# Nanobody variants against O-succinylbenzoate synthase

The target is O-succinylbenzoate synthase from Bacillales.

Target sequence, possibly a single domain: MLTNCSNHLQIFTEQTPFLSVSRIELFVIPALAVDATGHRVCLRLTSNQGIGWSELFASDTEDTIDLDRWSDLLQSFIGSVPLAPLDHFQYDKTDQDGRIIELFATAAQHILANSADSSTYKTNLEESVLRQRSVSYVSLD

Starting nanobody (VHH), numbered sequentially along the chain: QLQLVESGGGLVQAGGSMRLSCAASRNIKNFFVGWHRQAPGKQRELVAKILFGFTGYADSVKGRFTISRDNTKNTVYLQMNSLKVEDTAVYYCAAIKPGGETLYWGQGTQVTVSS

The predicted pose of the binder on its target:
Amino acid sequence: MLTNCSNHLQIFTEQTPFLSVSRIELFVIPALAVDATGHRVCLRLTSNQGIGWSELFASDTEDTIDLDRWSDLLQSFIGSVPLAPLDHFQYDKTDQDGRIIELFATAAQHILANSADSSTYKTNLEESVLRQRSVSYVSLD
Amino acid sequence: QLQLVESGGGLVQAGGSMRLSCAASRNIKNFFVGWHRQAPGKQRELVAKILFGFTGYADSVKGRFTISRDNTKNTVYLQMNSLKVEDTAVYYCAAIKPGGETLYWGQGTQVTVSS
């Protein structure tokens, strides 16, 4: 398991540990922030090491949700995802493609943290509510 | 089935600058791409990596090296500034697609920094 902070970058190798991603889901839910209307975009990542979650808020006035584009990008992550290249990235918030990649990476880190700590995230017992409240839903496999 | 060709290496004085190029035989916009280096008698190390607009750097090169890409040319660059003698190495470009299992390597380009 790789941690950030004071570690050196891991070299690329075909034998590094990987996350086997079998499913990626997006739930787009109307949401209100104090000063903005928009949507909560929730990502559920299903892998051989468990389930991870992440979310972002996309304001109606400043952000774009392009599910077709995001689905195309995320489809690249179905399968064997090498862990070493995922570590120690710097995020550029001006890139909308970067936002969905950060969302994926956060969910992947969530899975890895749970495996290392042996802590368990509850199954999302609110999955049916998320689906019911979603104005858009995508499932990739 | 992906070919990577490094170029731009050579001899440079300490404190100087150099830009390496990694030209790919096809579109690599969805690939993790990394610059590795190997000095004589040392283990290979990753110095910089890029995926879309996300970048990462080894501590030994932060602030001096910048990785970037131009997807219209299928090329990834490594701009190296404030070069030190300890940066002398063969530099290799490597690429792997998320969801893929094949790691592709270039043949390398020599960088020699003289004092």

Nothing here has been measured: all structures and effects on binding are computed predictions.

## 1. G99E

Engineered into the starting design, the G99E substitution in CDR3 is predicted to loosen binding. The glycine forms backbone hydrogen bonds with target S76 and S80, whereas the glutamate variant cannot be placed reliably. A carboxylate may be costly to bury against the target's backbone here. The starting design remains the running best.

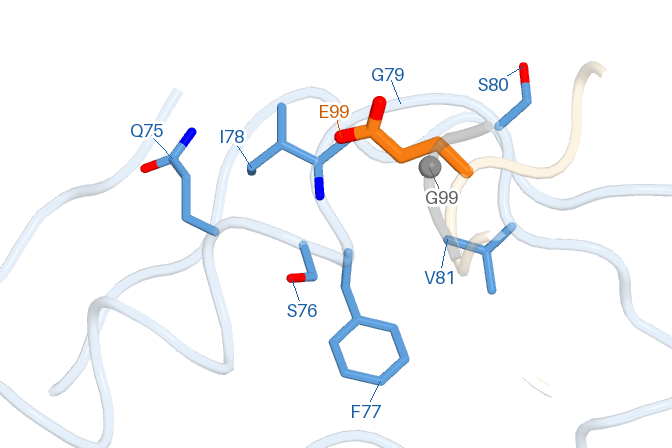
G99E, laid onto the earlier pose, near target S76 and S80, with the old residue gray, the new one orange and the target blue. Each close-up shows one of several predicted models, with close polar atoms joined by dashes; the text counts only contacts that most of the models share.

## 2. F32Y

Judged against the running best, the F32Y variant's predicted hold on the target is looser. In CDR1, F32 sits among target F12, P82, P85, L86 and F89. The tyrosine variant has no dependable bound structure, but its hydroxyl would plausibly lack a partner among these nonpolar side chains. Phenylalanine stays.

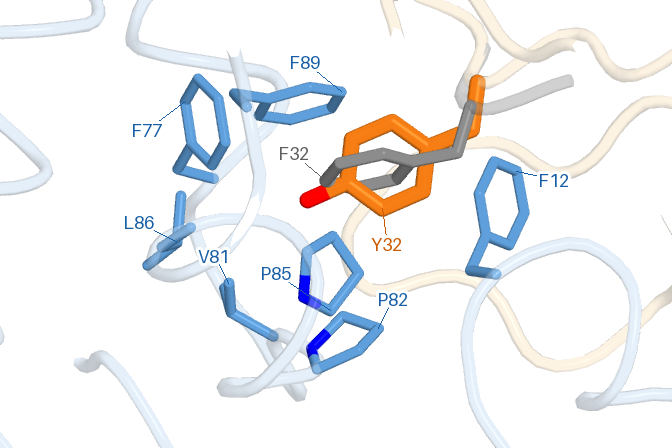
F32Y among target F12, P82, P85, L86 and F89.

## 3. A94V

Next to the running best, the A94V variant is expected to bind about equally well. Alanine, at the base of CDR3, only grazes target F12, while valine rests against it. The closer contact brings no evident benefit, and the substitution is not kept.

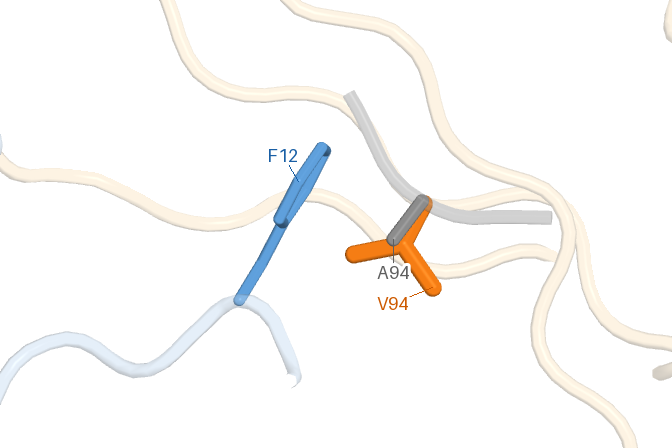
A94V beside target F12.

## 4. G56V

Introduced into the running best, G56V loosens predicted binding. This CDR2 glycine lies just within reach of target L9, H88 and F89. The variant's placement is uncertain, though a branched side chain may crowd those residues or strain the binder's backbone. Glycine is retained.

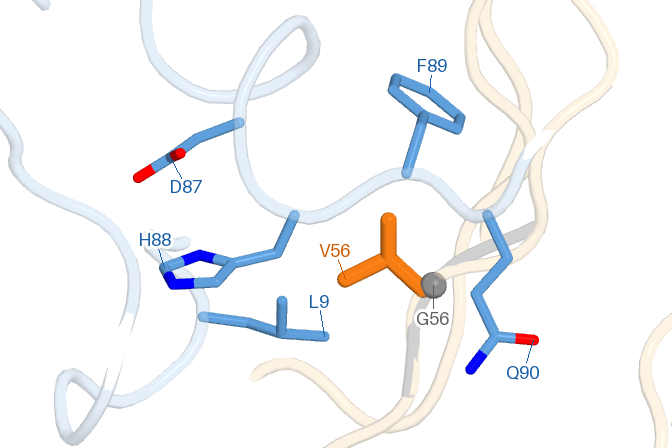
G56V, laid onto the earlier pose, near target L9, H88 and F89.

## 5. I50E

Against the running best, the I50E variant has a looser modelled hold and is set aside. I50 in CDR2 only brushes target F89, and the variant yields no trustworthy complex, so the contacts do not explain the loss.

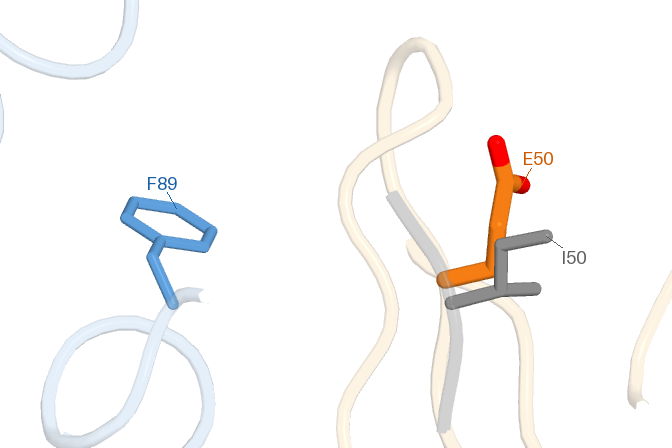
I50E beside target F89.

## 6. F54I

Next to the running best, the F54I variant is predicted to bind better. In CDR2, phenylalanine lies against target F89, Y91, G98 and I101, and isoleucine keeps all but Y91. Elsewhere, binder F32 gains contact with target F77, and binder P98 with target S76. A smaller side chain may let the surfaces settle together. This variant becomes the running best.

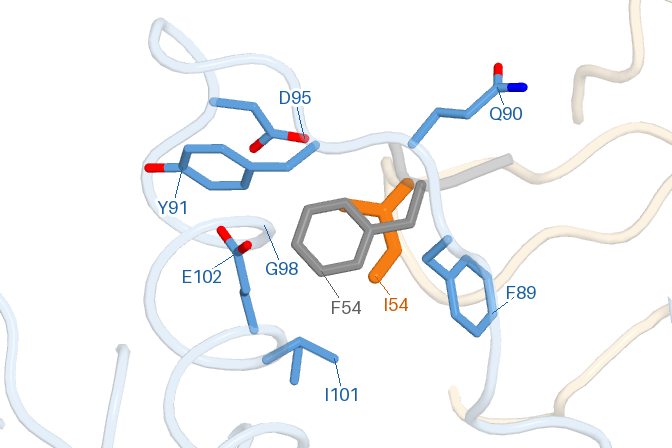
F54I with target F89, Y91, G98 and I101.

## 7. L103Y

Engineered into the running best, L103Y roughly preserves predicted binding. Both CDR3 residues contact target F12, T13 and E14. Tyrosine also reaches target F18 and trades a hydrogen bond with E14 for one to the T13 backbone, while binder A94 and W105 close onto target F12. The broader contact gives no clear advantage, so leucine stays.

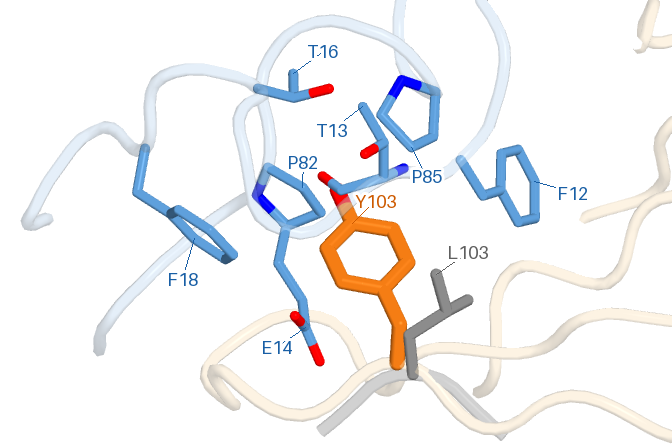
L103Y with target F12, T13, E14 and F18.

## 8. I50L

Judged against the running best, the I50L variant's computed hold is far looser. Isoleucine's marginal contact with target F89 cannot account for this, and no reliable pose emerges with leucine. Since both glutamate and a hydrophobic isomer fare badly, isoleucine's particular shape may support the conformation of CDR2. It is retained.

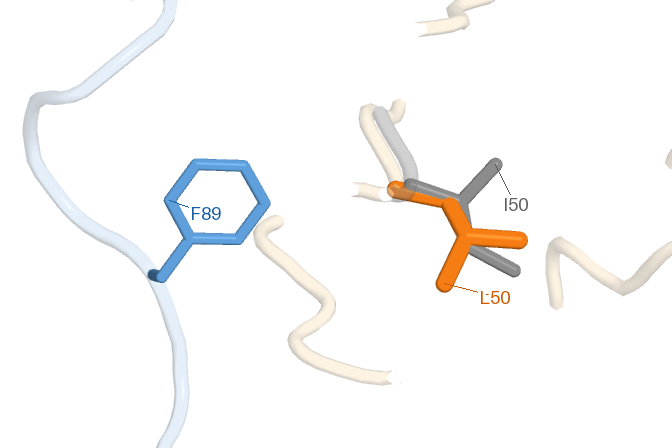
I50L, laid onto the earlier pose, beside target F89.

## 9. G99H

Compared with the running best, the G99H variant is predicted to bind about equally well. Glycine's backbone hydrogen bond with target S80 gives way to a bond from histidine to the target's S76 backbone, with packing against S76 and G79. However, binder F32 loses target F77, and binder E101 loses its hydrogen bond and packing with target S80. Gains and losses may cancel, and the substitution is not adopted.

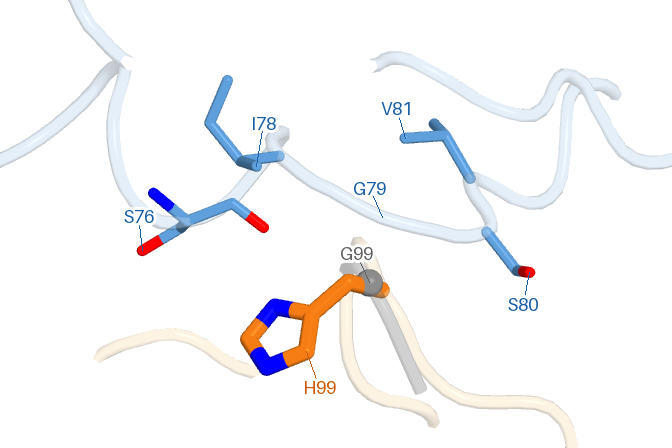
G99H near target S76, G79 and S80.

## 10. I54N

Placed in the running best, I54N leaves modelled binding about the same. Isoleucine contacts target F89, G98 and I101, whereas asparagine contacts F89 and Y91. Binder F32 also parts from target F77. Tolerance of an amide suggests that modest size matters more here than hydrophobicity. Isoleucine is carried forward.

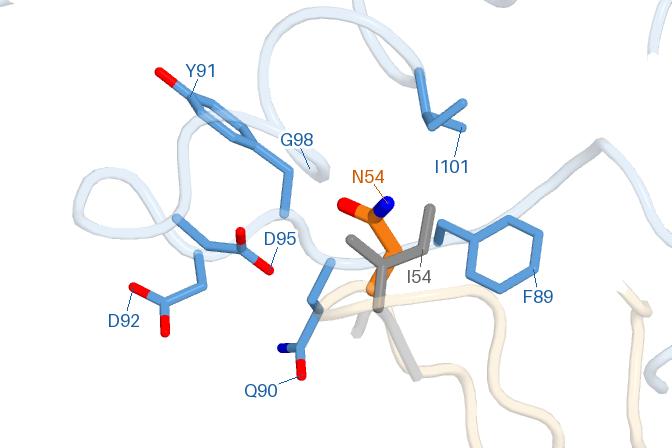
I54N with target F89, Y91, G98 and I101.

## 11. L51W

Relative to the running best, the L51W variant's predicted hold is far looser. L51 in CDR2 fits against the rings of target F77 and F89. The variant cannot be positioned with confidence, but the bulky indole probably exceeds the space available. Leucine stays.

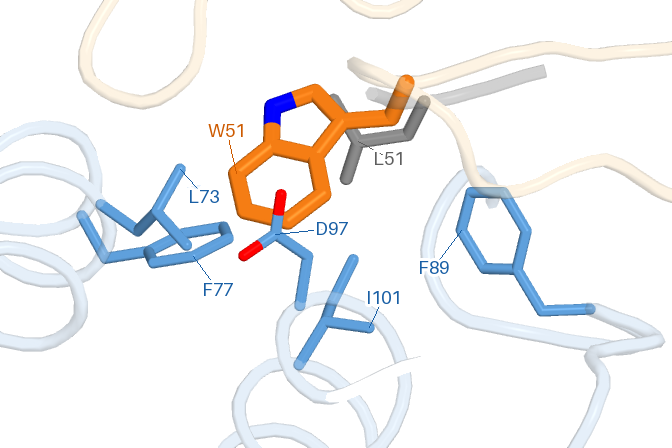
L51W near target L73, F77, F89 and I101.

## 12. F32I

Next to the running best, the F32I variant is expected to bind better. Isoleucine keeps phenylalanine's contacts with target F12, P85 and L86 but gives up F77 and F89. Binder L51, A94 and I96 gain contact with target I101, F12 and P85, respectively, while binder L46 loses target I11 and binder P98 loses target S76. Together with the tyrosine result, this suggests that a compact nonpolar residue suits the patch better than a ring. The variant becomes the running best.

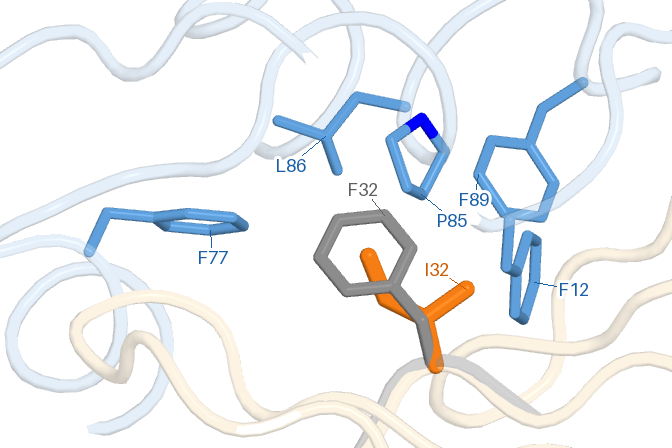
F32I among target F12, F77, P85, L86 and F89.

## 13. L103Y

Engineered into a running best that now carries I32, L103Y again roughly preserves predicted binding. Tyrosine keeps leucine's contacts with target F12, T13 and E14, adding P85 and a hydrogen bond to the T13 backbone. Binder L46 regains target I11, but binder K49 and L51 lose their packing with target F12 and I101, respectively. The exchange appears even, and leucine is kept.

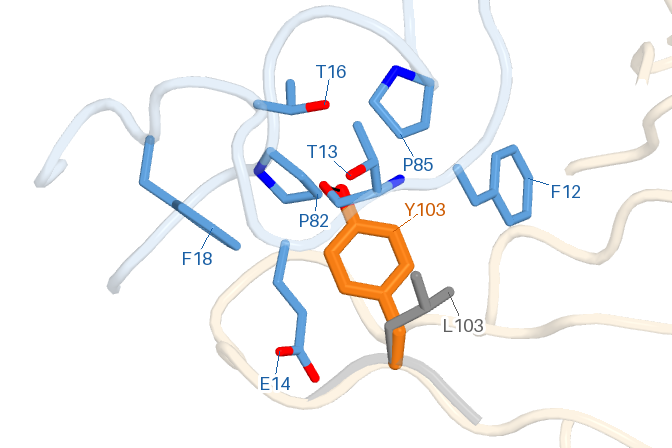
L103Y with target F12, T13, E14 and P85.

## 14. I96F

Judged against the running best, the I96F variant's modelled hold is looser. I96 in CDR3 contacts target F18, P82 and P85, and phenylalanine adds F12 and T13. The contacts alone do not explain the decline, although fitting the ring may impose strain. Isoleucine stays.

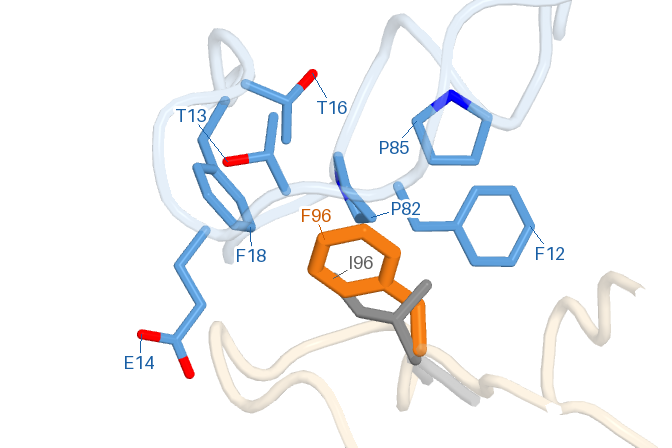
I96F with target F12, T13, F18, P82 and P85.

## 15. P98T

Compared with the running best, the P98T variant is predicted to bind better. Both CDR3 residues rest against target F77, but threonine adds a hydrogen bond to the backbone of target S76. Proline has no hydrogen-bond donor, so supplying one plausibly explains the gain. This variant becomes the running best.

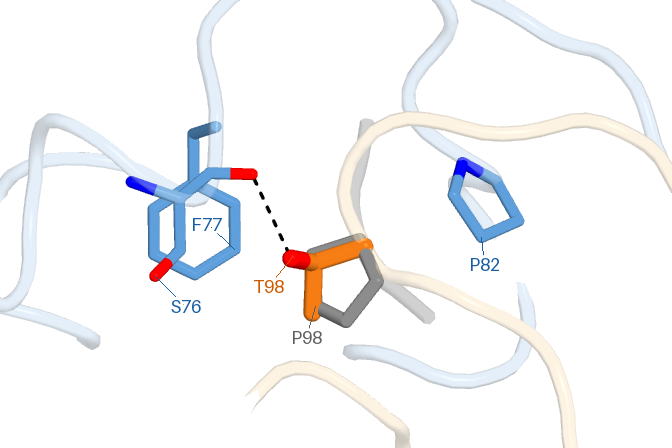
P98T near target S76, F77 and P82.

## 16. G99N

Introduced into the running best, G99N greatly tightens predicted binding. Glycine offers a backbone hydrogen bond with target S76. Asparagine instead lies against target S76, I78 and G79 and hydrogen-bonds to the I78 backbone. The gain comes even though binder L51 loses target I101 and binder A94 loses target F12.

A short neutral amide seems to match this stretch of backbone better than charged glutamate or bulkier histidine, though those substitutions are made in earlier backgrounds. The variant becomes the running best.

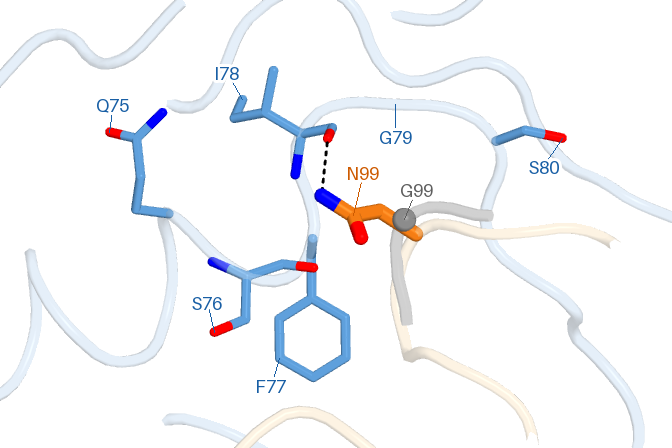
G99N with target S76, I78 and G79.

## 17. I54V

Next to the running best, the I54V variant is expected to bind about equally well. In this background isoleucine contacts target F89, Y91 and I101. Valine keeps these and adds target D97 and G98, while binder L51 regains target I101. The position again seems tolerant of modestly sized residues, and isoleucine is retained.

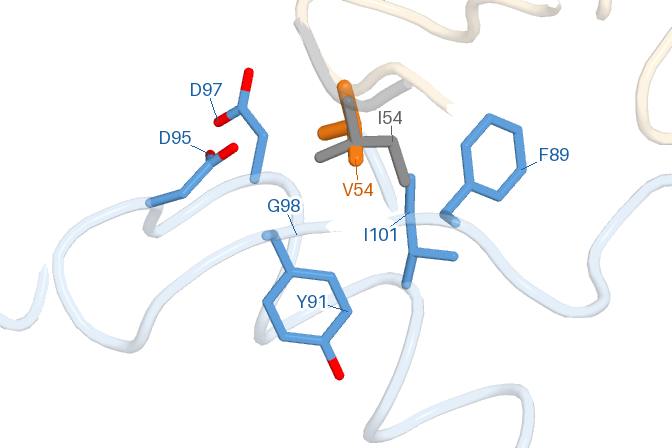
I54V with target F89, Y91, D97, G98 and I101.

## What the target favors

The best design overall is variant 16, which carries F32I, F54I, P98T and G99N. It is predicted to bind far better than the starting design, and its interface is modelled with confidence.

Final sequence: QLQLVESGGGLVQAGGSMRLSCAASRNIKNFIVGWHRQAPGKQRELVAKILFGITGYADSVKGRFTISRDNTKNTVYLQMNSLKVEDTAVYYCAAIKTNGETLYWGQGTQVTVSS

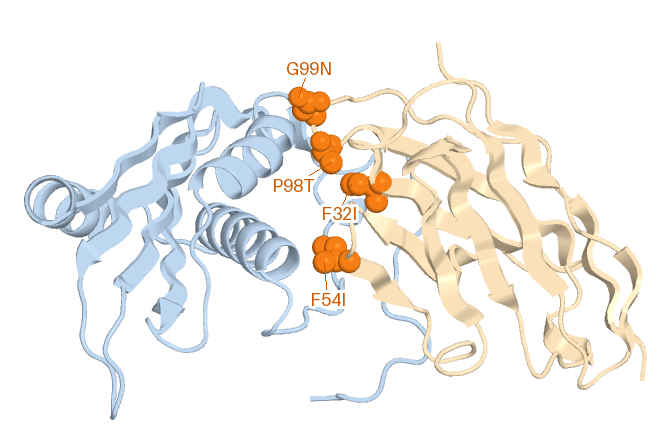
The final complex, with the target pale blue, the binder pale orange and the side chains that differ from the start as orange spheres.

The predictions favor compact aliphatic side chains against the target's nonpolar surface. Binder I32 meets target F12, P85 and L86; binder L51 meets F77 and F89; and binder I96 meets F18, P82 and P85. At binder position 54, beside target F89, isoleucine is preferred to phenylalanine, with valine and asparagine doing about as well as isoleucine.

Along target S76 to G79, the predictions favor small, neutral polar residues that hydrogen-bond to the backbone: threonine at binder position 98 and especially asparagine at 99. Binder position 103 accepts leucine or tyrosine against target F12 to E14.

Binder N30, H36, K49, T55, G100 and E101 supply further hydrogen bonds, and L46 and F52 add packing, but their preferences are untested.

The models argue against aromatic rings at binder positions 32, 51 and 96, glutamate at 99 and valine at 56. They also favor keeping binder I50, despite its scant contact with the target. Extra contacts alone are a poor guide to predicted binding, which appears to depend more on matching each side chain's size and polarity to its site.